Mutating a minibinder against the thioesterase THEM4

The target is a bacterial acyl-coenzyme A thioesterase, THEM4, or possibly one domain of it.

Target sequence: MMSQWQEIPSYPTCFVCGDKNPIGLKMKFRAKGKMVRAEFIAKPEHCGYQGIVHGGIISAILDEGMGWTGWLQLEKYYLTVELKIRLKKSMRAGEKYHFEGKLVRKLGKIYVAEGTITDTNGELYAEGEGKYYITDF

Starting binder sequence: GVDVDVDVDVSVSLTISVFVDDDGNIILVITIVVEVKNGDKHYRRYIDVYIEVDKKGNKTIIISITDIDENGDSETIEYTIYIPN

Modelled complex:
């Protein structure tokens, strides 16, 4: 862990980051400035076709990570308003993938983030753009 | 056939998002994205119009241009217009 990256706290039952969700992904996200990173290795239960990670799982990862890009900057709660995802290559169970997200811009009560999922060689597997509403809850 | 690799590729997209926030304000976001790919270089321009209408009909309009250069560095020019009801 680089001393500049901060571990993002999880919500216990969140499907993506929650430690107490028995069917969740239990991913750990880290933030630095406008950036968010996480790693993912899928299990068989995350697949649609045998060995192929379900597109919905990939979409949840992108949504969660892109949403966290506002965490250090805005100190508020965030709700997904719009999610645009492009799946470029099939991801496989058992292989390691890297999420990276970046806060791109803020527009009034909305912030916009972009995210990618790559393999360890940097090859692009998925990308997304998310719009998030800033709220006090 | 003969296919010349064009180093410049331009794409333009438009999105419109509308929702009502917790205070009953109507929020509309119109975004035009211009992407230019020139070889390995990738430039993006976001042209945003954010419109918030409160319950009294007052409008806050934010017009924003965000440029992202080939290194991922961004610059934003923003203009805010307030129109009371």
């Amino acid at each position: 862990m680089m001393s500049q990256w901060q571990e993002i706290p999880s919500y216990p039952t969140c499907f993506v980051c929650g430690d107490k969700n028995p069917i969740g992904l239990k991913m750990k996200f880290r933030a630095k400035g406008k950036m968010v990173r996480a790693e993912f290795i899928a299990k068989p239960e995350h697949c649609g076709y045998q060995g192929i990670v379900h597109g919905g799982i990939i979409s949840a990862i992108l949504d969660e990570g892109m949403g966290w890009t506002g965490w250090l900057q805005l100190e508020k709660y965030y709700l997904t308003v719009e999610l645009k995802i492009r799946l470029k290559k099939s991801m496989r169970a058992g292989e390691k993938y890297h999420f990276e997200g970046k806060l791109v811009r803020k527009l009034g009560k909305i912030y916009v983030a972009e995210g990618t999922i790559t393999d360890t060689n940097g090859e692009l597997y998925a990308e997304g753009e998310g719009k998030y509403y800033i709220t006090d809850f | 056939g003969v296919d010349v690799d064009v180093d410049v590729d331009v794409s333009v997209s438009l999105t419109i998002s509308v929702f009502v926030d917790d205070d009953g304000n109507i929020i509309l976001v119109i975004t035009i994205v211009v992407e230019v790919k020139n070889g390995d270089k990738h430039y993006r321009r976001y042209i945003d119009v954010y419109i918030e209408v409160d319950k009294k009909g007052n409008k806050t309009i934010i017009i924003s241009i965000t440029d992202i250069d080939e290194n991922g560095d961004s610059e934003t020019i923003e203009y805010t217009i307030y129109i009371p009801n």

All structures and binding changes described here are computed predictions, not measurements.

1. Is the binder carrying R44H and S64V a poorer partner for the target than the starting design? Result: Yes, it is predicted to be poorer. In the starting binder, R44 on strand 3 forms a salt bridge with target E114, and S64 on strand 4 grazes target L107. A shorter, mostly neutral histidine would struggle to keep that bridge, but the variant cannot be placed reliably, so this is an inference. The starting design remains the current lead.

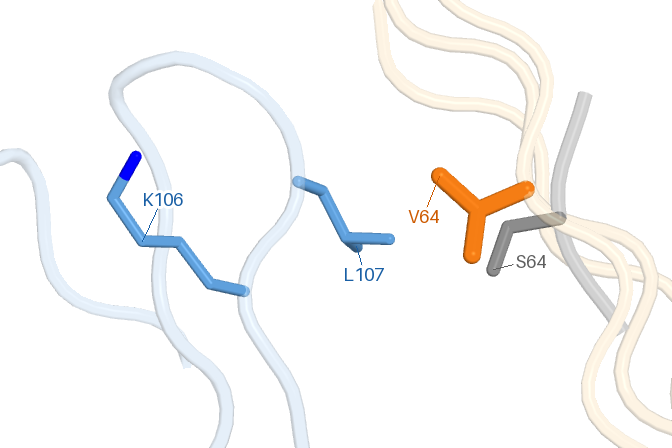
S64V near target K106 and L107, with the old side chain in gray, the new one in orange and target residues in blue. Throughout, dashed lines are the polar contacts of just the one model drawn; the description keeps to bonds found in a majority of the models.

2. After D22V, R44N, D48V and I62Q, how well does this binder bind? Result: Far less well than before, the prediction says. On strand 3, R44 and D48 give up the charges that pair with target E114 and R105. Loop residue D22 and strand 4 residue I62 have only marginal contacts to lose. The missing charges are plausible culprits, although no dependable complex emerges to confirm it.

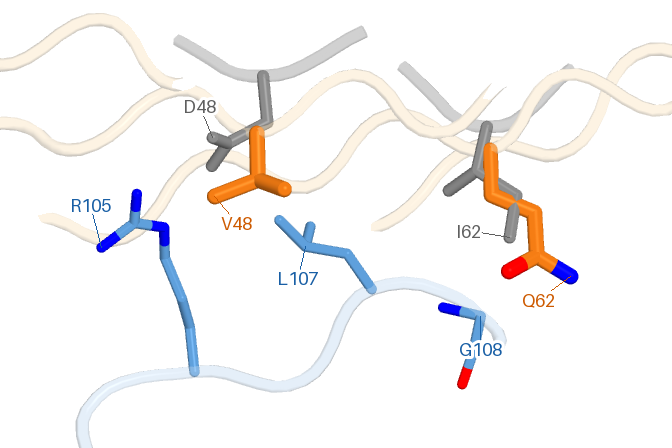
D48V and I62Q with target R105, L107 and G108, the variant overlaid on the earlier design's pose.

3. T15S, D21E, D48R and E52D: good idea or bad idea for binding? Result: Bad idea; predicted binding drops sharply. In the current lead, D21 and E52 both pair with target K109, D48 pairs with target R105, and T15 brushes target K131. The mutations resize both acids around the lysine and face the arginine with another positive charge. Either could hurt, and the variant's placement is uncertain.

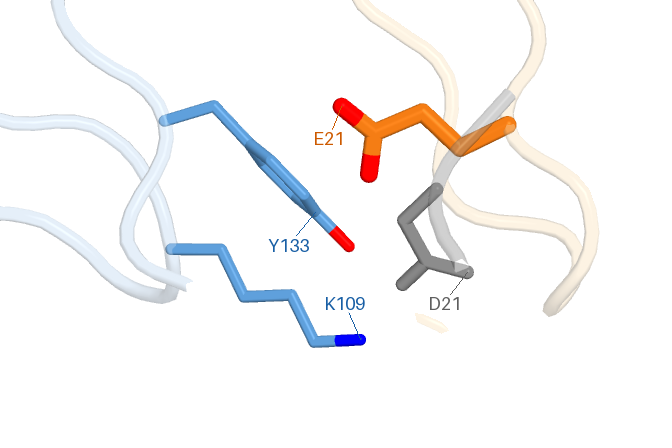
D21E with target K109 and Y133.

4. Would N25P and D48I help or hurt the interaction with the target? Result: Neither, really, as modelled. On strand 3, I48 loses the salt bridge to target R105 but lies against target L107 and V112. On strand 2, P25 rests more firmly on target K109. Elsewhere, binder S13 gains a hydrogen bond to target K84, while binder S17 loses one to target K131. Gains and losses appear to cancel, and neither mutation is kept.

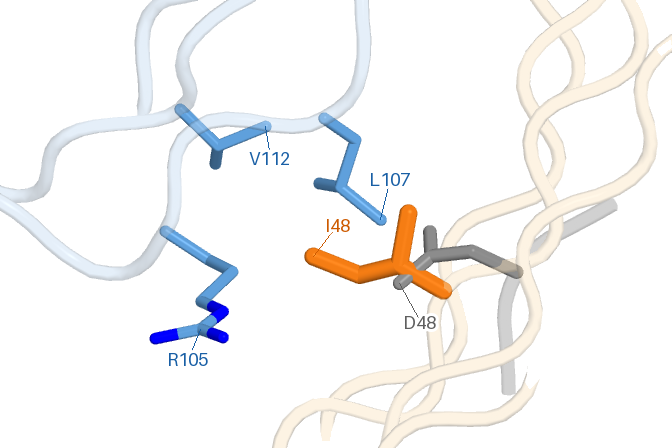
D48I with target R105, L107 and V112.

5. What are S17T and V29L likely to do to binding? Result: They are predicted to enhance it. On strand 1, T17 keeps serine's hydrogen bonds to target E82 and K131, and its branched shape generally suits a strand. On strand 2, the longer L29 packs against target L107 and I110, which valine only skims. Either change may contribute, and both enter the current lead.

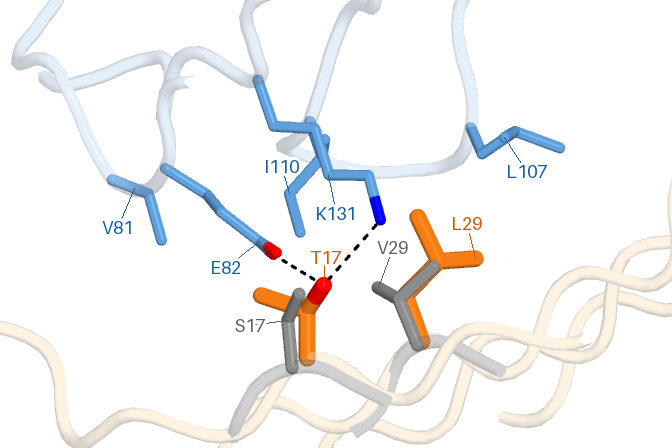
S17T and V29L with target V81, E82, L107, I110 and K131.

6. Is the variant with Y50R and E52D a poorer binder than the current lead? Result: Yes, a much poorer one by prediction. On binder strand 3, Y50 covers target L107, G108 and I110 and hydrogen-bonds to the backbone of target K109, whose side chain pairs with binder E52. No trustworthy pose is found for the variant. Plausibly, arginine is unwelcome beside that lysine and the shorter acid reaches it poorly.

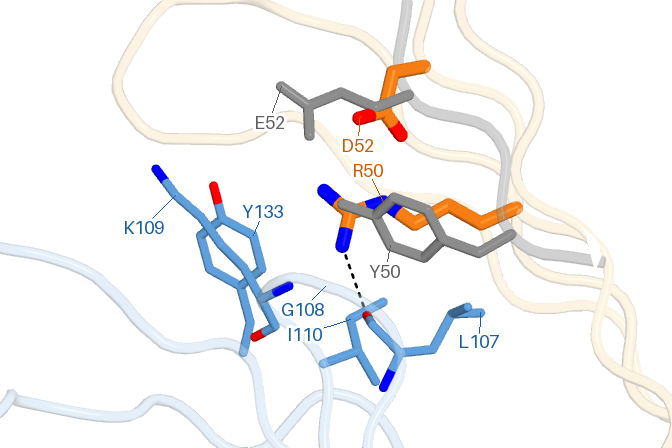
Y50R and E52D with target L107, G108, K109, I110 and Y133.

7. After F19S and Y50T, how well does this binder bind? Result: It is expected to bind far less well. Two aromatic rings disappear: F19 on strand 1, which lies against target V81, I110 and Y133, and Y50, which spans the target's G108 loop. Small polar side chains probably cannot fill either space. The binding arrangement becomes uncertain, and the two effects cannot be separated.

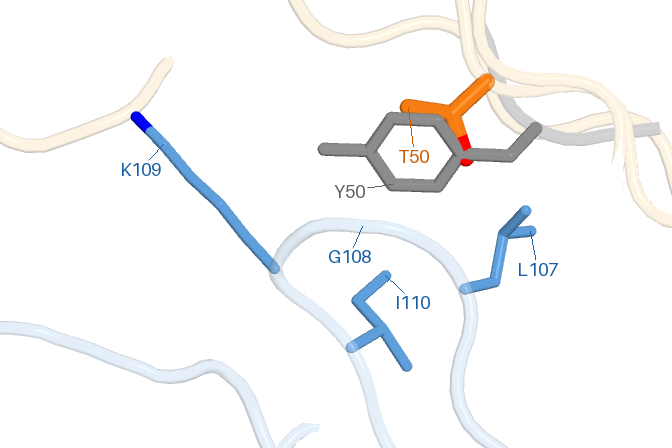
Y50T with target L107, G108, K109 and I110.

8. I62V and T66L: good idea or bad idea for binding? Result: Neither, really; predicted binding holds steady. Both sit on binder strand 4. V62 loses a faint touch on target L107 and G108, while L66 settles against target R105, which threonine hardly reaches. Binder D22 also gains a hydrogen bond to target T135. These exchanges seem to matter little, and the current lead is unchanged.

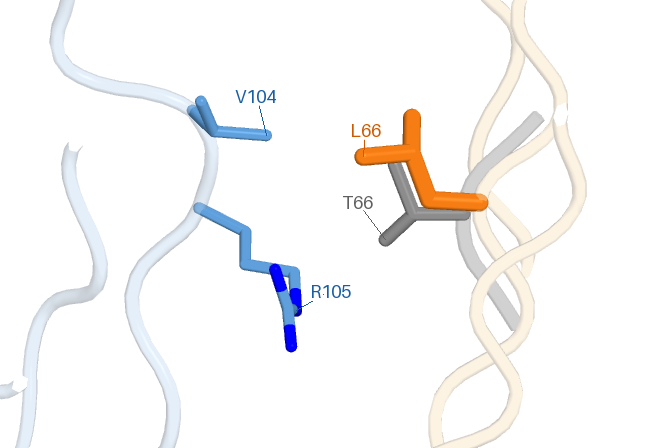
T66L with target V104 and R105.

9. Would F19R and D22E help or hurt the interaction? Result: Hurt, according to the prediction. Binder R19 still leans on target V81 and Y133 but loses phenylalanine's contact with target I110. Loop position 22 has no lasting contact before or after. The likelier cost is therefore a charged side chain on a largely nonpolar patch.

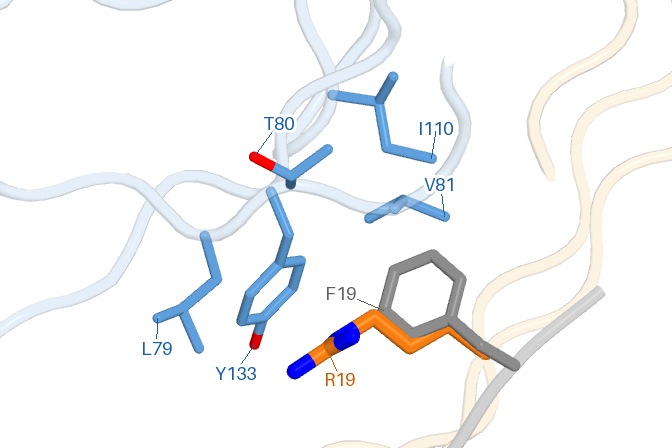
F19R with target L79, T80, V81, I110 and Y133.

10. What are T17D and S64M likely to do to binding? Result: They are expected to diminish it. The hydroxyl of binder T17 can bond with both target E82 and K131. Aspartate makes a salt bridge with the lysine but sets a negative charge close to the glutamate, which may explain the loss. M64 adds packing on target R105 and L107, while binder I27 loses its packing on target I110.

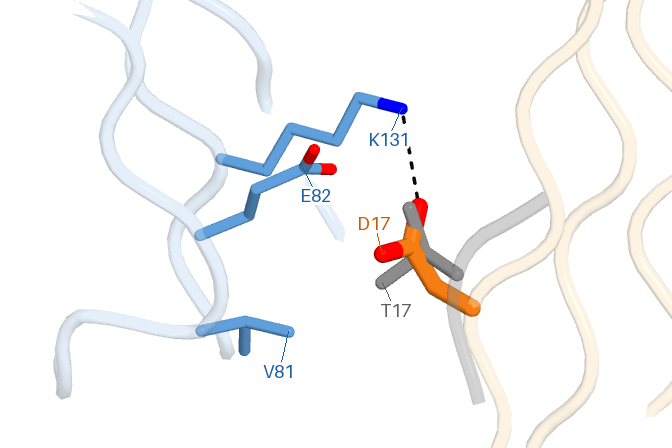
T17D with target V81, E82 and K131.

11. Is the variant with D22E, D48R, Y50R and E52R a poorer binder than the current lead? Result: Yes, it is predicted to be far poorer. Position 22 has no stable contact to lose, but binder strand 3 trades two salt-bridging acids and its tyrosine for arginines. These would face target R105 and K109, so repulsion is a reasonable guess, though the variant has no reliable bound position.

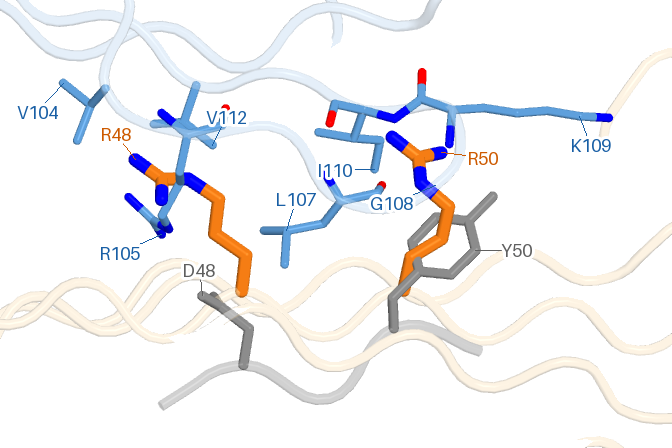
Y50R and D48R with target V104, R105, L107, K109 and I110, the variant overlaid on the earlier design's pose.

12. After N25H and S64P, how well does this binder bind? Result: Less well than before, as computed. Binder H25 grazes target K109 much as asparagine does, and P64 packs more closely on target L107 than serine. The contacts do not explain the decline. Proline lacks a backbone NH and may disturb the pairing of strand 4 within the binder.

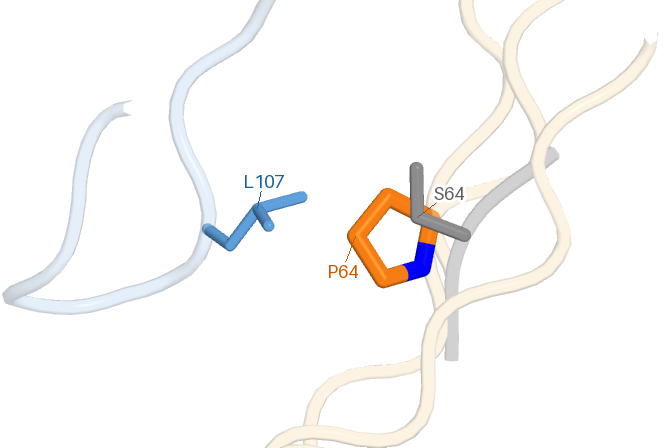
S64P with target L107.

13. T31K and E52D: good idea or bad idea for binding? Result: Bad idea; modelled binding falls steeply. On strand 2, T31 just reaches target R105, so a lysine there could be repelled. E52D shortens the acid that pairs with target K109. The complex is too uncertain to check either idea. E52D also figures in the large losses of steps 3 and 6, making it suspect, but it is never tested alone.

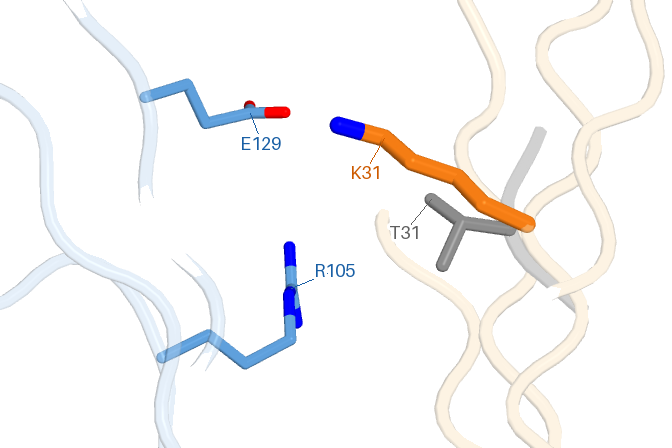
T31K with target R105 and E129.

14. Would T15D and F19L help or hurt the interaction? Result: Help, the prediction says. On strand 1, D15 replaces a hydrogen bond to target K131 with salt bridges to target K84 and K131, though it also sits near the acidic target E82 and E129. L19 keeps packing on target V81 but gives up target I110 and Y133, and binder I27 gains contact with target K109. The new bridges may outweigh the costs. Both mutations join the current lead.

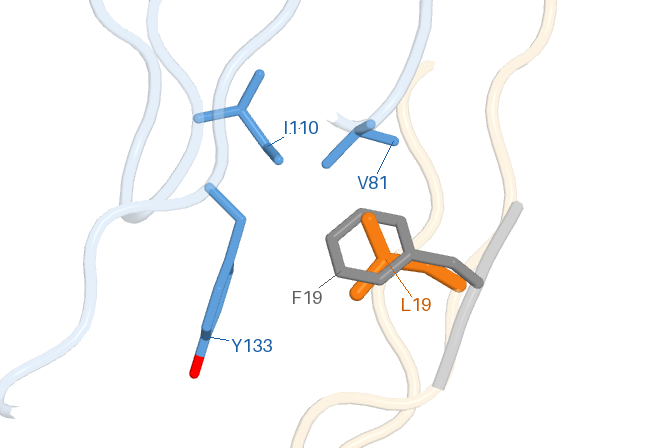
F19L with target V81, I110 and Y133.

15. What are D7S and E52R likely to do to binding? Result: They are predicted to weaken it. Loop position 7 makes no sustained contact in either form. R52 loses the packing and salt bridge that glutamate makes with target K109, and binder I27 also slips off that lysine. The charge reversal is the probable cause.

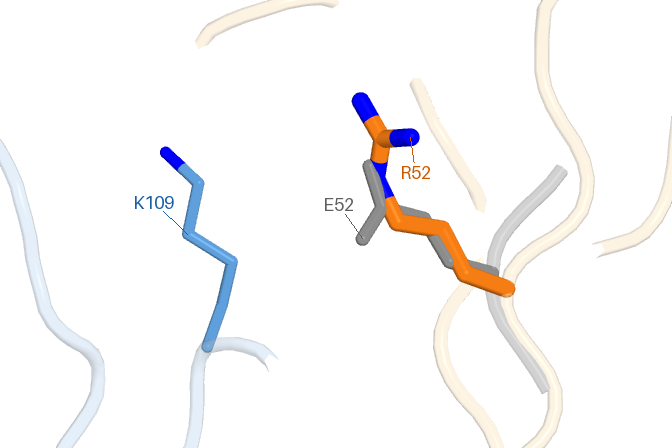
E52R with target K109.

16. Is the variant with D21S and I27N a poorer binder than the current lead? Result: Yes, its predicted binding is poorer. On strand 1, S21 keeps the hydrogen bond and packing with target Y133 but loses the salt bridge to target K109. On strand 2, the polar N27 only skims those two residues, where isoleucine packs against both. Each mutation plausibly loosens the hold on this region.

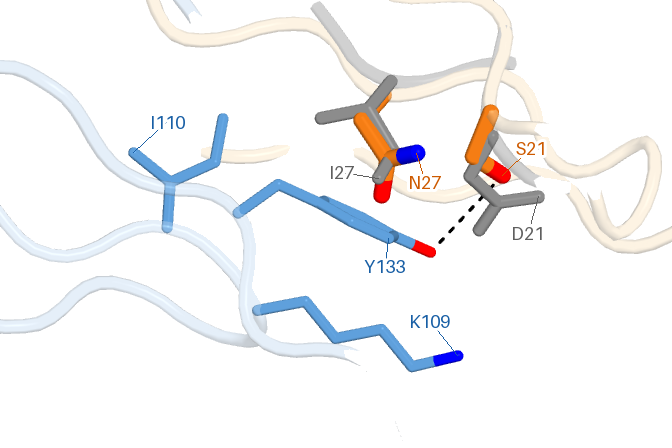
I27N and D21S with target K109, I110 and Y133.

17. After I27T and L29F, how well does this binder bind? Result: It is expected to bind less well. The smaller T27 no longer packs against target K109 and Y133. F29 keeps target L107 and I110 and extends to target V112 and K131, yet the wider contact does not rescue the pair. Together with step 16, this suggests that I27 matters, although the ring could also be too bulky.

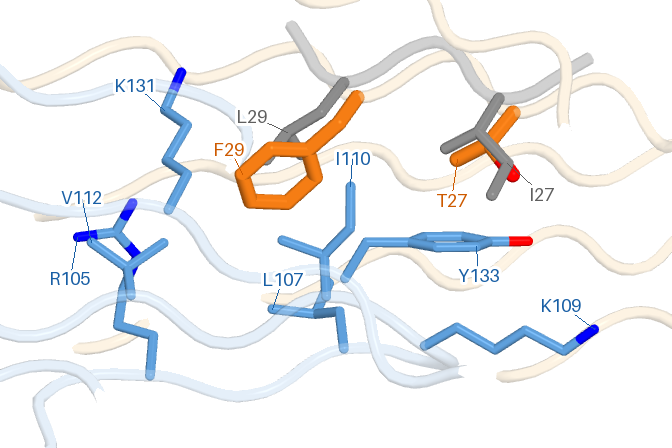
L29F and I27T with target L107, K109, I110, V112, K131 and Y133.

18. Y46F and S64G: good idea or bad idea for binding? Result: Good idea; predicted affinity rises. On strand 3, F46 loses tyrosine's hydrogen bond to target E114 but rests on target V104 as well as R105. G64, like serine, hardly meets target L107. Binder T17, T66 and E78 gain packing on target K131, R105 and L107, respectively, so the trimmed side chains may let the surfaces settle closer. Both mutations pass into the current lead.

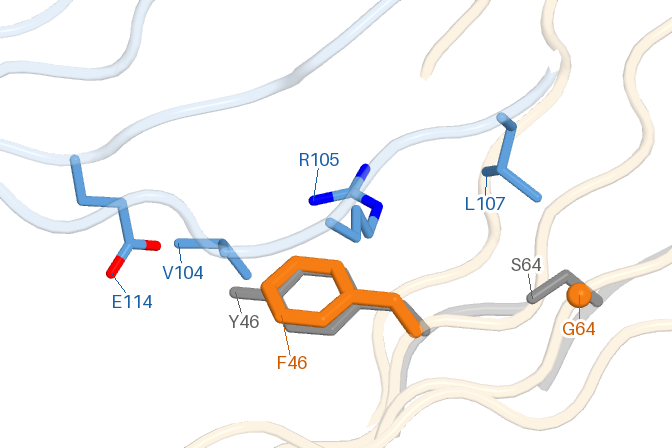
Y46F and S64G with target V104, R105, L107 and E114.

19. Would D22Q, D23E, S74P and E78Q help or hurt the interaction? Result: Help, as modelled. In one binder loop, the longer E23 reaches target K109 for a new salt bridge, and Q22 brushes target L79. In another, P74 exchanges a hydrogen bond to the backbone of target V104 for packing on that residue. On strand 5, Q78 trades packing on target L107 for a hydrogen bond to the backbone of target K106. No single mutation can take the credit, and all are kept.

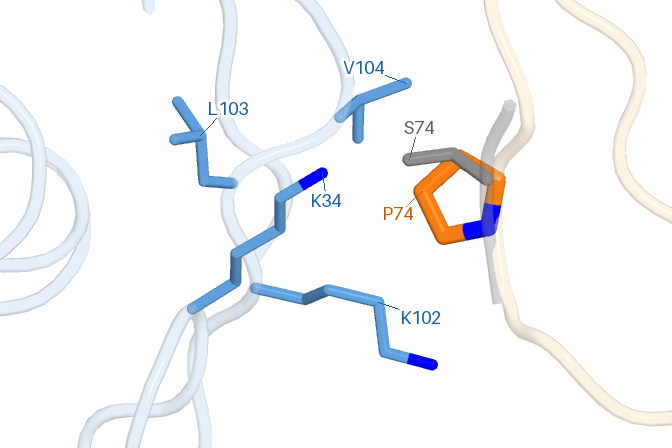
S74P with target K34, K102, L103 and V104.

The best design overall comes from step 19 and is predicted to bind far better than the starting one. It carries T15D, S17T, F19L, D22Q, D23E, V29L, Y46F, S64G, S74P and E78Q.

Final binder sequence: GVDVDVDVDVSVSLDITVLVDQEGNIILLITIVVEVKNGDKHYRRFIDVYIEVDKKGNKTIIIGITDIDENGDPETIQYTIYIPN

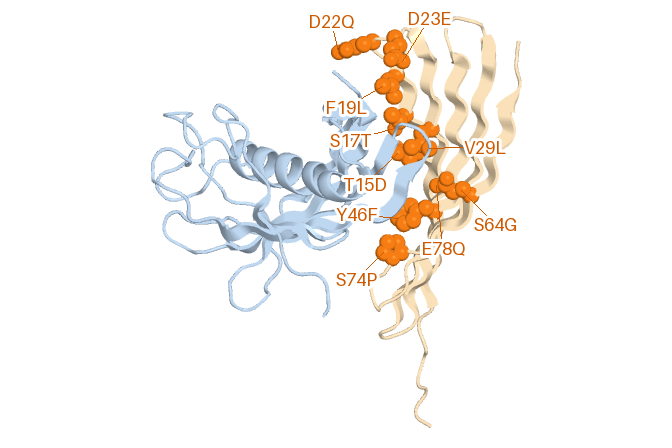
The whole final complex, with the target in pale blue, the binder in pale orange and side chains that differ from the start as orange spheres.

What does this target want from a binder? Every step combines mutations, so preferences at single positions are inferred. The predictions favor acids facing the target's basic residues: binder D21, E23 and E52 around target K109, binder D15 by target K84 and K131, and binder D48 at target R105, although isoleucine at 48 is tolerated alongside N25P. Binder R44 supplies the opposite charge for target E114. At binder position 17, between target E82 and K131, a neutral hydroxyl appears preferable to an acid.

They also favor nonpolar packing among these charges: binder L19 on target V81 and Y133 in the final complex, binder I27 on target K109 and Y133, binder F46 on target R105, and binder Y50 across target L107, G108 and I110, with a hydrogen bond to the target backbone. Binder G72 and Q78 add further bonds to that backbone, and binder P74 covers target V104.

The predictions argue against positive charges at binder positions 19, 31, 48, 50 and 52, small polar residues at 19, 27 and 50, replacing R44, shortening E52, and proline within strand 4. Extra contacts alone do not guarantee a gain: the favored designs match the target's charges while keeping its nonpolar patches covered.